Student: A phenylalanine sits beside a glutamate in one helix of this site on HigA, an addiction module antitoxin from Parasphingopyxis.

The target sequence is: MSNSILAGLQPMHPGEFLRETVLPGLDESMTGIASALGLSRQSLYQIVNEKRPVTPRVALRLAKAFGNSAEFWLDMQARYDLAIEREEDAEGLARVRALAA

The starting nanobody is: QVQLQESGGGLVQAGGSLRLSCAASAAIGKHKLWGWYRQAPGKERAAAAAATGVTRTQAADSVKGRFTISRDNAKNTVYLQMNSLKPEDTAVYYCAAGEWDKWATFYWGQGTQVTVSS

Co-folded model of the target and the binder:
């Protein structure tokens, strides 16, 4: 499925997307949401506060609960991680030697 | 199912302004993803300026300070104010809104052409 609604946006941690876009539209408590996902409240808060990544296990649960794909969540996490790493390791990346051609 | 209808596009000289409108057929929540995307010739459609959450908005670097989004909930309408237009702003502009209730659902308008001449 094309994810064109996110195209051109700065990469977001999936926890920010949950906190800012998804969860505010639900009429559920954080305890109710965690229960629906089969997660502890602590795990949900850590993800929503961007302290933990969305793993494949969590992505599958999110996809089931919200009717989208696990790949949507994992792609968002990967794009976020790459954006952070490009900034934080820019000098190191500049020193990487090309091994092809 | 929500339908979105853009209007306000047209031809304008560089340095000018335009205001795009997008009427929604039903209420779209102000805490969801919504805003304006554009597709220039030969390019992929991408966000020009959008609300990406309850407290967060984003804009393409090329339009920061020039484009402002807003909404009028009483009229179910969202707006894009475009100032100091440049030829590179030429594109088809689409409004979009996201709902995240039972099924992740995103709605797109049909687009309105904006052409900025030098």
């Amino acid at each position: 499925m094309s994810n064109s609604i996110l195209a051109g946006l700065q990469p977001m941690h999936p926890g920010e997307f949950l906190r800012e876009t998804v969860l505010p539209g639900l009429d559920e408590s954080m305890t109710g949401i965690a229960s629906a996902l089969g997660l502890s409240r602590q795990s949900l808060y850590q993800i929503v506060n961007e302290k933990r990544p969305v793993t494949p296990r969590v992505a599958l649960r999110l996809a089931k609960a919200f009717g989208n794909s696990a790949e949507f969540w994992l792609d968002m996490q990967a794009r976020y991680d790459l954006a952070i790493e490009r900034e934080e390791d820019a000098e190191g990346l500049a020193r990487v030697r090309a091994l092809a051609a | 199912q929500v339908q979105l209808q853009e209007s306000g596009g047209g031809l304008v000289q560089a340095g000018g302004s335009l205001r795009l409108s997008c009427a929604a057929s039903a209420a779209i929540g102000k805490h969801k993803l919504w805003g304006w995307y554009r597709q220039a010739p030969g390019k992929e459609r991408a966000a020009a300026a959008a609300a990406t959450g309850v407290t967060r908005t984003q804009a393409a670097d090329s339009v920061k300070g020039r484009f402002t989004i807003s909404r009028d909930n009483a009229k179910n309408t969202v707006y894009l104010q475009m100032n100091s237009l440049k030829p590179e702003d030429t594109a088809v502009y689409y409004c979009a809104a996201g709902e995240w209730d039972k099924w992740a659902t995103f709605y797109w308008g049909q687009g309105t052409q904006v052409t900025v001449s030098s």

How should I read the comparisons?

Tutor: Every structure is predicted, and every binding outcome is computed from those structures rather than measured. Numbering runs sequentially along each chain, not by an antibody scheme. Mutations are always in the binder, and each variant is compared with the current lead.

Student: Is Ala104→Ile affinity-enhancing, affinity-reducing or neutral?

Tutor: Predicted to be enhancing, so it becomes the current lead. In CDR3, alanine touches target Asn68 and shares a backbone hydrogen bond with Phe66. Isoleucine instead reaches target Phe17 and Phe72. A larger hydrophobic side chain probably suits those rings, though the pose also shifts.

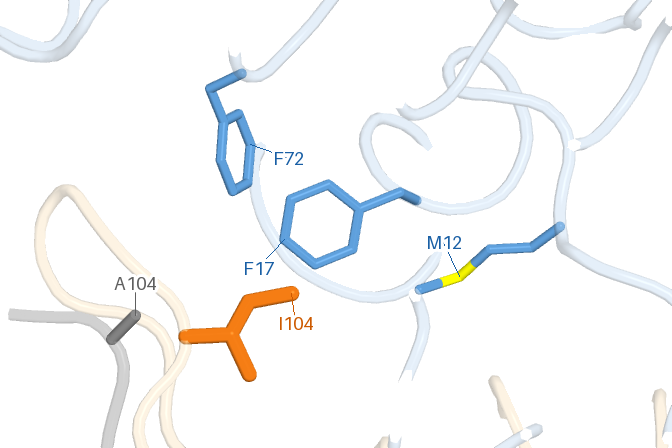
Ala104→Ile near target Met12, Phe17 and Phe72, with the old side chain overlaid in gray, the new in orange and target residues in blue. The close-ups each come from a single predicted structure, whose polar contacts are dashed; a bond that most other predictions lack is treated as absent in the text.

Student: Consider Val54→Tyr. Does it raise, lower or preserve binding?

Tutor: It lowers predicted binding, so valine stays. This CDR2 valine hydrogen-bonds through its backbone to target Glu20, whereas tyrosine only grazes that residue. Losing the bond may explain the drop.

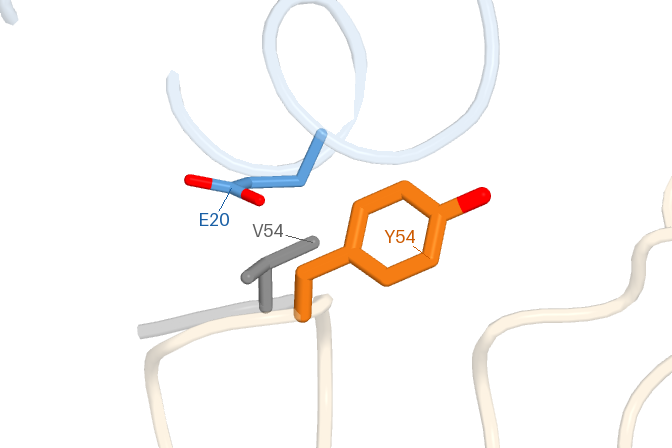
Val54→Tyr beside target Glu20.

Student: Is Lys32→Leu + Leu33→Trp + Arg56→Lys + Trp100→Ile predicted to be the better binder?

Tutor: Yes, predicted better, and all four carry forward. In CDR1, Leu32 rests against target Thr21 and Pro24, where lysine made little contact. Trp33 keeps target Ile5, Met12 and Phe17 and adds Leu9 and Thr21. Binder Lys56 preserves the salt bridge to target Glu16, while binder Ile100 gives up tryptophan's aromatic contacts. Broader CDR1 packing may help, but the pose shifts and no mutation is isolated.

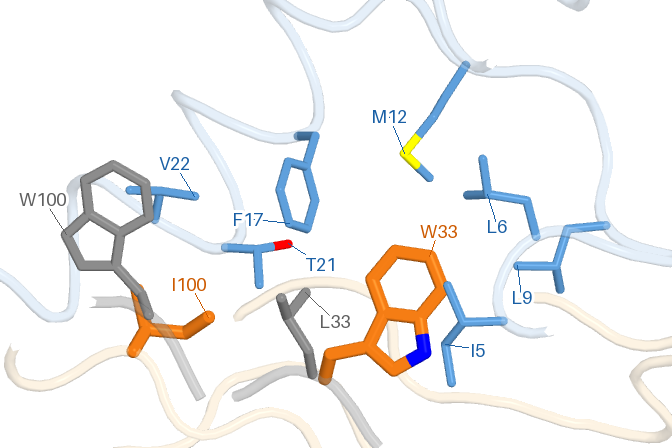
Trp100→Ile and Leu33→Trp among target Ile5, Leu9, Met12, Phe17, Thr21 and Val22.

Student: Should Leu32→Asn + Gly53→Lys + Trp103→Ser + Phe106→Ile bind more strongly?

Tutor: No, it is predicted to bind far more weakly. In the current lead, Trp103 lies against target Phe66 and Gly67, and binder Phe106 against target Ile5, Phe17 and Phe72. Shrinking both while making position 32 polar may remove too much hydrophobic surface, but the variant cannot be placed reliably.

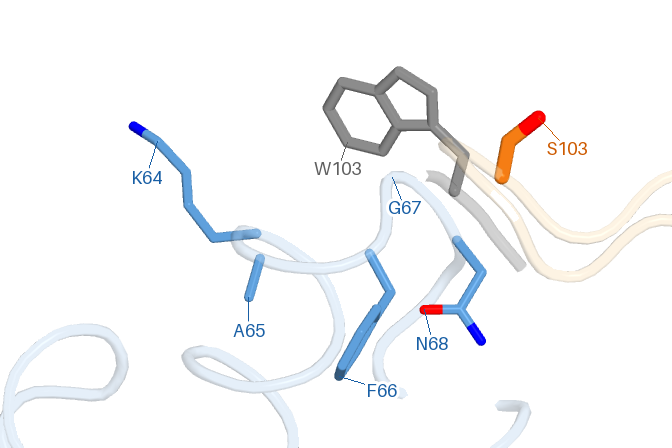
Trp103→Ser near target Ala65, Phe66 and Gly67.

Student: Would you label Gln58→Phe a gain, a loss or neutral?

Tutor: A large predicted loss. In CDR2, glutamine contacts target Leu9 and Gln10 and hydrogen-bonds to the latter's backbone. Phenylalanine meets target Leu9 and Met12 in a shifted pose, but its ring cannot make that bond. This suggests a polar group matters here.

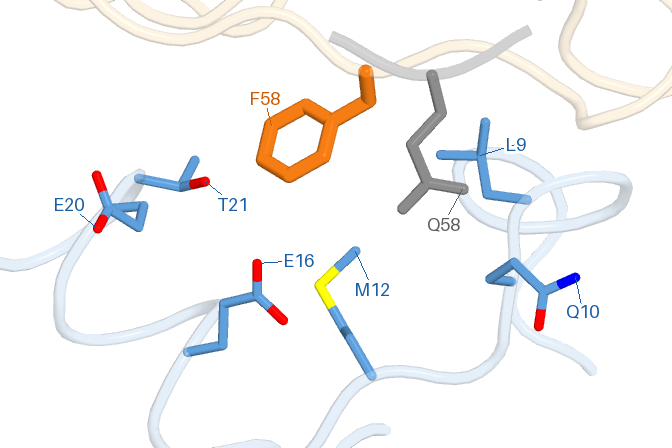
Gln58→Phe near target Leu9, Gln10 and Met12.

Student: How would you categorise Ala96→Tyr + Asp101→Leu + Ile104→Phe?

Tutor: Strongly affinity-reducing, as modelled. Binder Leu101 gains contact with target Gly25, Leu26 and Phe66, while position 96 stays peripheral. However, position 104 loses the backbone bond to target Phe66 that it makes in the current lead, and binder Phe106 leaves target Phe17 and Phe72. The extra bulk may disturb how CDR3 sits.

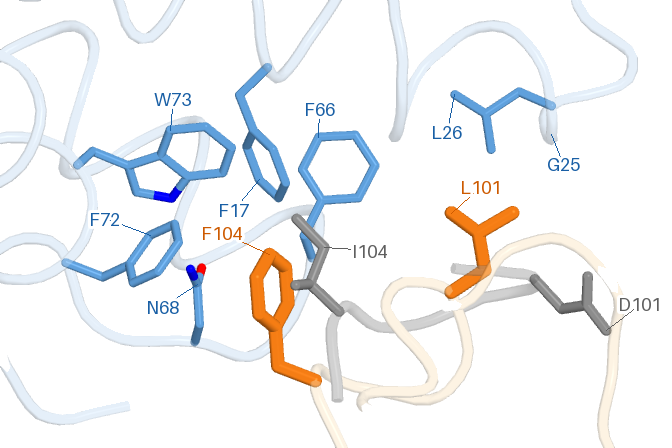
Ile104→Phe and Asp101→Leu with target Phe17, Gly25, Leu26, Phe66 and Phe72.

Student: Does Ile100→Leu raise, lower or preserve binding?

Tutor: It roughly preserves predicted binding, so the current lead stays. Isoleucine touches target Thr21 and Val22, and leucine keeps only Thr21. This CDR3 position seems to tolerate either shape.

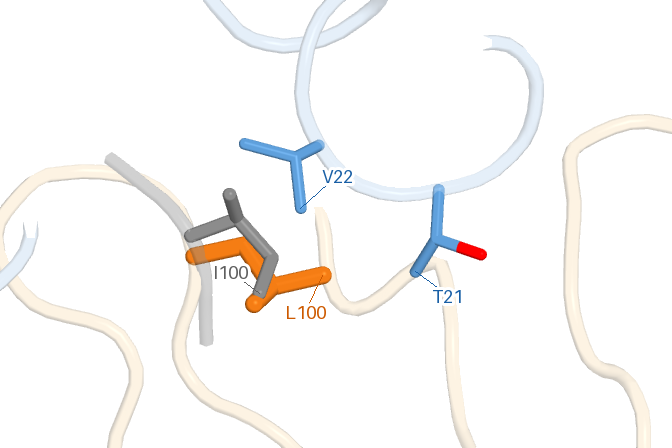
Ile100→Leu beside target Thr21 and Val22.

Student: Is Ile104→Thr the better binder here?

Tutor: No, predicted far worse. Isoleucine nestles among target Phe17, Val22, Phe66, Asn68 and Trp73, whereas threonine holds no lasting contact. Binder Trp103 and Phe106 lose aromatic contacts too. A smaller, polar side chain apparently suits this largely oily patch poorly.

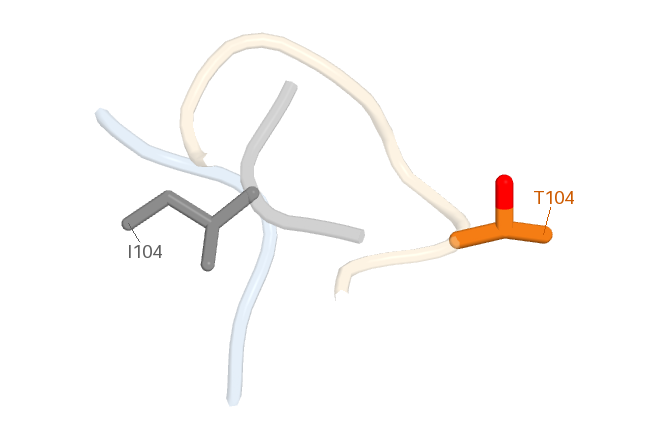
Ile104→Thr, with the old binder laid onto the new pose.

Student: Is Leu32→Phe + Thr52→Gln + Gly53→Leu + Phe106→Tyr predicted to bind more strongly?

Tutor: No, it appears far weaker in the prediction. The current lead's Thr52 touches target Met12 and bonds through its backbone to Thr21. Every replacement is larger, so crowding is plausible, but without a trustworthy pose the cause stays open.

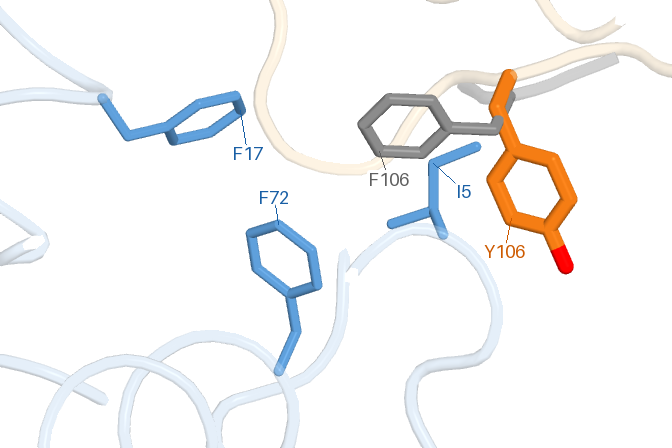
Phe106→Tyr, overlaid on the earlier pose, near target Ile5, Phe17 and Phe72.

Student: Gain, loss or neutral for Leu32→Ile + Ile100→Val + Lys102→Arg + Phe106→Met?

Tutor: A large computed loss. Binder residue 32 lets go of target Thr21 and Pro24, residue 100 moves to target Gly25, and residue 106 keeps only target Ile5. Position 102 remains marginal. The binder's unchanged Ile104 also loses its bond to target Phe66, so mild-looking substitutions may together unseat a loop.

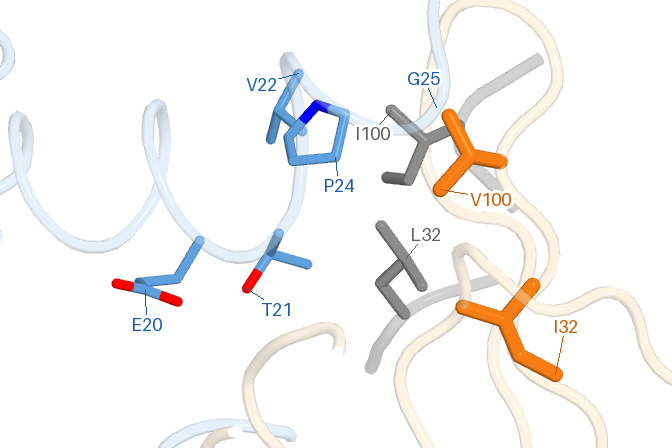
Leu32→Ile and Ile100→Val near target Thr21, Val22, Pro24 and Gly25.

Student: Which category fits Thr52→Leu + Lys102→Arg + Ile104→Thr?

Tutor: Predicted to reduce affinity sharply. Binder Leu52 keeps threonine's contacts and adds target Glu16, but binder Thr104 retains only target Asn68. That echoes Ile104→Thr alone, although the other mutations may contribute.

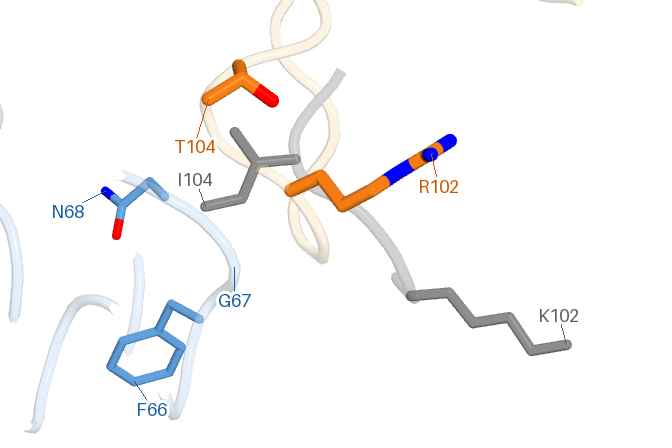
Ile104→Thr and Lys102→Arg near target Phe66, Gly67 and Asn68.

Student: Consider Leu32→Met + Thr52→Lys + Lys56→Tyr. What happens to binding?

Tutor: Predicted binding falls steeply. Tyrosine cannot reproduce the salt bridge from binder Lys56 to target Glu16, and position 52 gains a long, charged side chain where threonine meets target Met12. Either could hurt, but no dependable pose emerges to tell us.

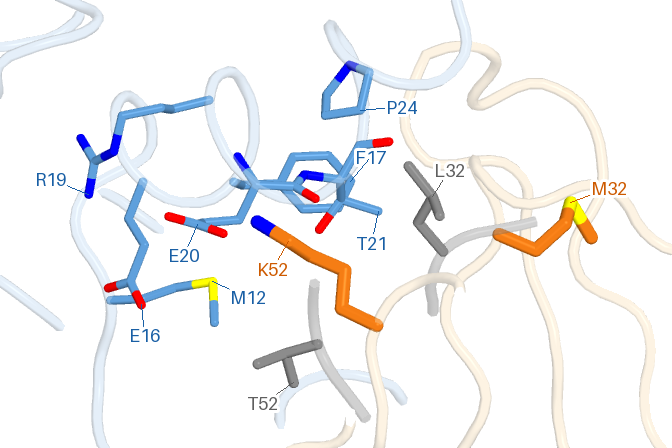
Thr52→Lys and Leu32→Met, overlaid on the earlier pose, near target Met12, Glu16, Thr21 and Pro24.

Student: Does Leu32→Tyr + Gly53→Leu + Ile104→Pro make a better binder?

Tutor: No, predicted much worse. Proline lacks a backbone NH, and position 104 loses both its bond to target Phe66 and its hydrophobic partners, keeping only Asn68. Binder Tyr32 finds no stable contact, and Leu53 merely brushes the target. Binder Trp103 picks up target Phe17 and Phe72, apparently without compensating.

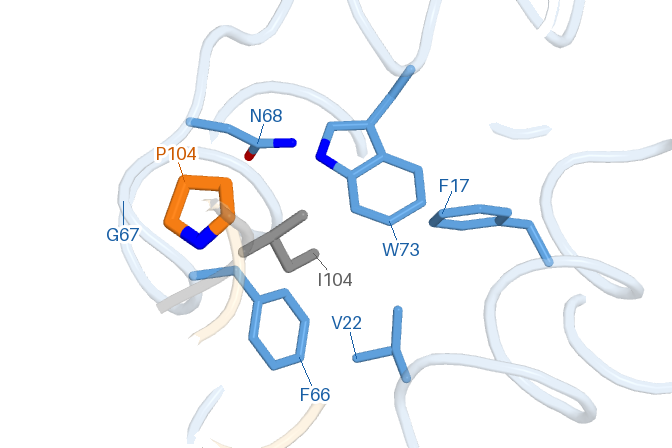
Ile104→Pro among target Phe17, Val22, Phe66, Asn68 and Trp73.

Student: Would Leu32→Gln + Asp101→Arg + Phe106→Val bind more strongly?

Tutor: No, it is expected to bind far more weakly. Neither Gln32 nor Arg101 of the binder engages steadily, and its Val106 reaches target Ile5 but no longer Phe17 or Phe72. Binder Ile104 also loses packing against target Phe66 and Trp73. Thinner hydrophobic contact across both loops is a likely cause.

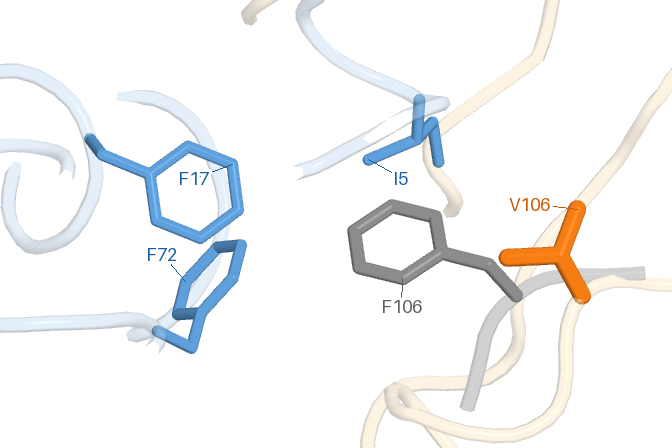
Phe106→Val near target Ile5, Phe17 and Phe72.

Student: How would you label Thr55→Gly + Gln58→Tyr + Glu99→Arg?

Tutor: A predicted gain, and it becomes the current lead. Binder Tyr58 gives up glutamine's bond to target Gln10, lies against Leu9, Met12 and Glu16, and hydrogen-bonds to Glu16. Since phenylalanine fares poorly here, the hydroxyl plausibly matters. Binder positions 55 and 99 have no persistent contact before or after, but could affect loop shape or charge, so the credit belongs to the set.

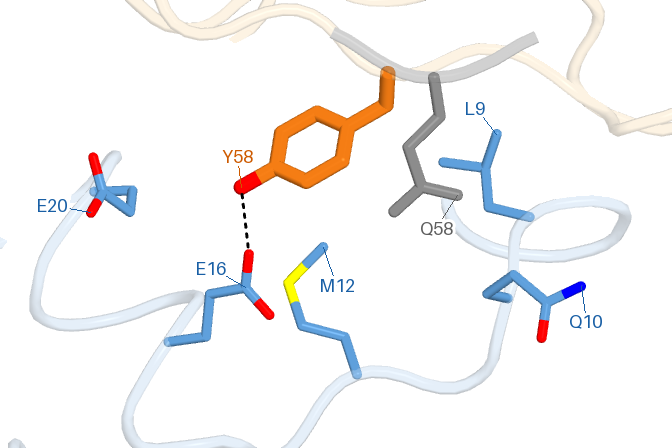
Gln58→Tyr near target Leu9, Gln10, Met12 and Glu16.

Student: Is Trp33→Ile + Lys56→Tyr + Phe106→Val enhancing, reducing or neutral?

Tutor: Strongly affinity-reducing, by prediction. The current lead's Trp33 spans target Leu6, Leu9, Met12, Phe17 and Thr21, a surface isoleucine is unlikely to cover. The lysine paired with target Glu16 and the ring facing target Phe72 go too. The variant's placement is too uncertain to separate these effects.

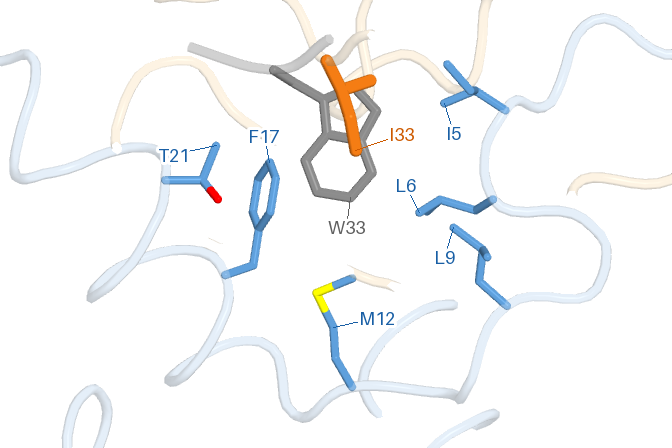
Trp33→Ile among target Ile5, Leu6, Leu9, Met12, Phe17 and Thr21.

Student: Consider Gly98→Leu + Ile100→Leu + Phe106→Ile. Does it raise, lower or preserve binding?

Tutor: It raises predicted binding, and all three are kept. In CDR3, Leu98 reaches target Phe17, where glycine has no lasting contact. Binder position 100 only skims target Leu26 either way. Binder Ile106 keeps target Ile5 but drops Phe72, while binder Trp33 regains target Ile5. The new packing may outweigh the lost ring, though no mutation is isolated.

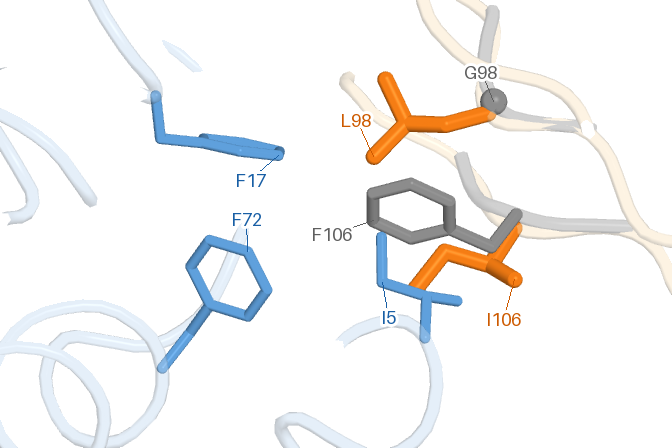
Phe106→Ile and Gly98→Leu near target Ile5, Phe17 and Phe72.

Student: Which design comes out best overall?

Tutor: That variant, which is predicted to bind far better than the start and has a confidently modelled interface.

Its sequence is: QVQLQESGGGLVQAGGSLRLSCAASAAIGKHLWWGWYRQAPGKERAAAAAATGVGKTYAADSVKGRFTISRDNAKNTVYLQMNSLKPEDTAVYYCAALRLDKWITIYWGQGTQVTVSS

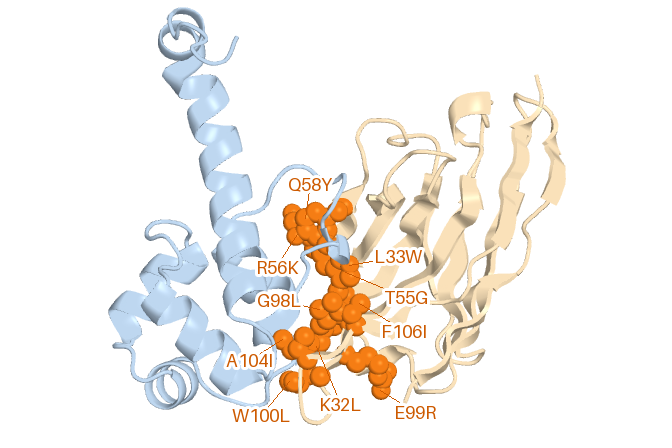
The whole final complex, with the target pale blue, the binder pale orange and side chains that differ from the start as orange spheres.

Student: So what does this target want from a binder?

Tutor: The predictions favor hydrophobic coverage of target Ile5, Leu9, Met12, Phe17 and Phe66. On the binder, that means a broad ring at Trp33, isoleucine at 104 with its backbone bond, Trp103 alongside, and nonpolar side chains at 98 and 106. Support is most direct for Ile104, since the others change only in groups. The unchanged framework residues Tyr37 and Ala47 hydrogen-bond to the target backbone at Ile5 and Ala7.

Near target Glu16 and Glu20, the predictions favor polar partners on the binder: compact Thr52, positively charged Lys56, and Tyr58, which both packs and hydrogen-bonds. They disfavor threonine at 104, phenylalanine at 58 and tyrosine at 54. Combinations that replace binder Leu32 or Thr52, enlarge Gly53, or put proline or phenylalanine at 104 also fare poorly, though individual blame there remains uncertain.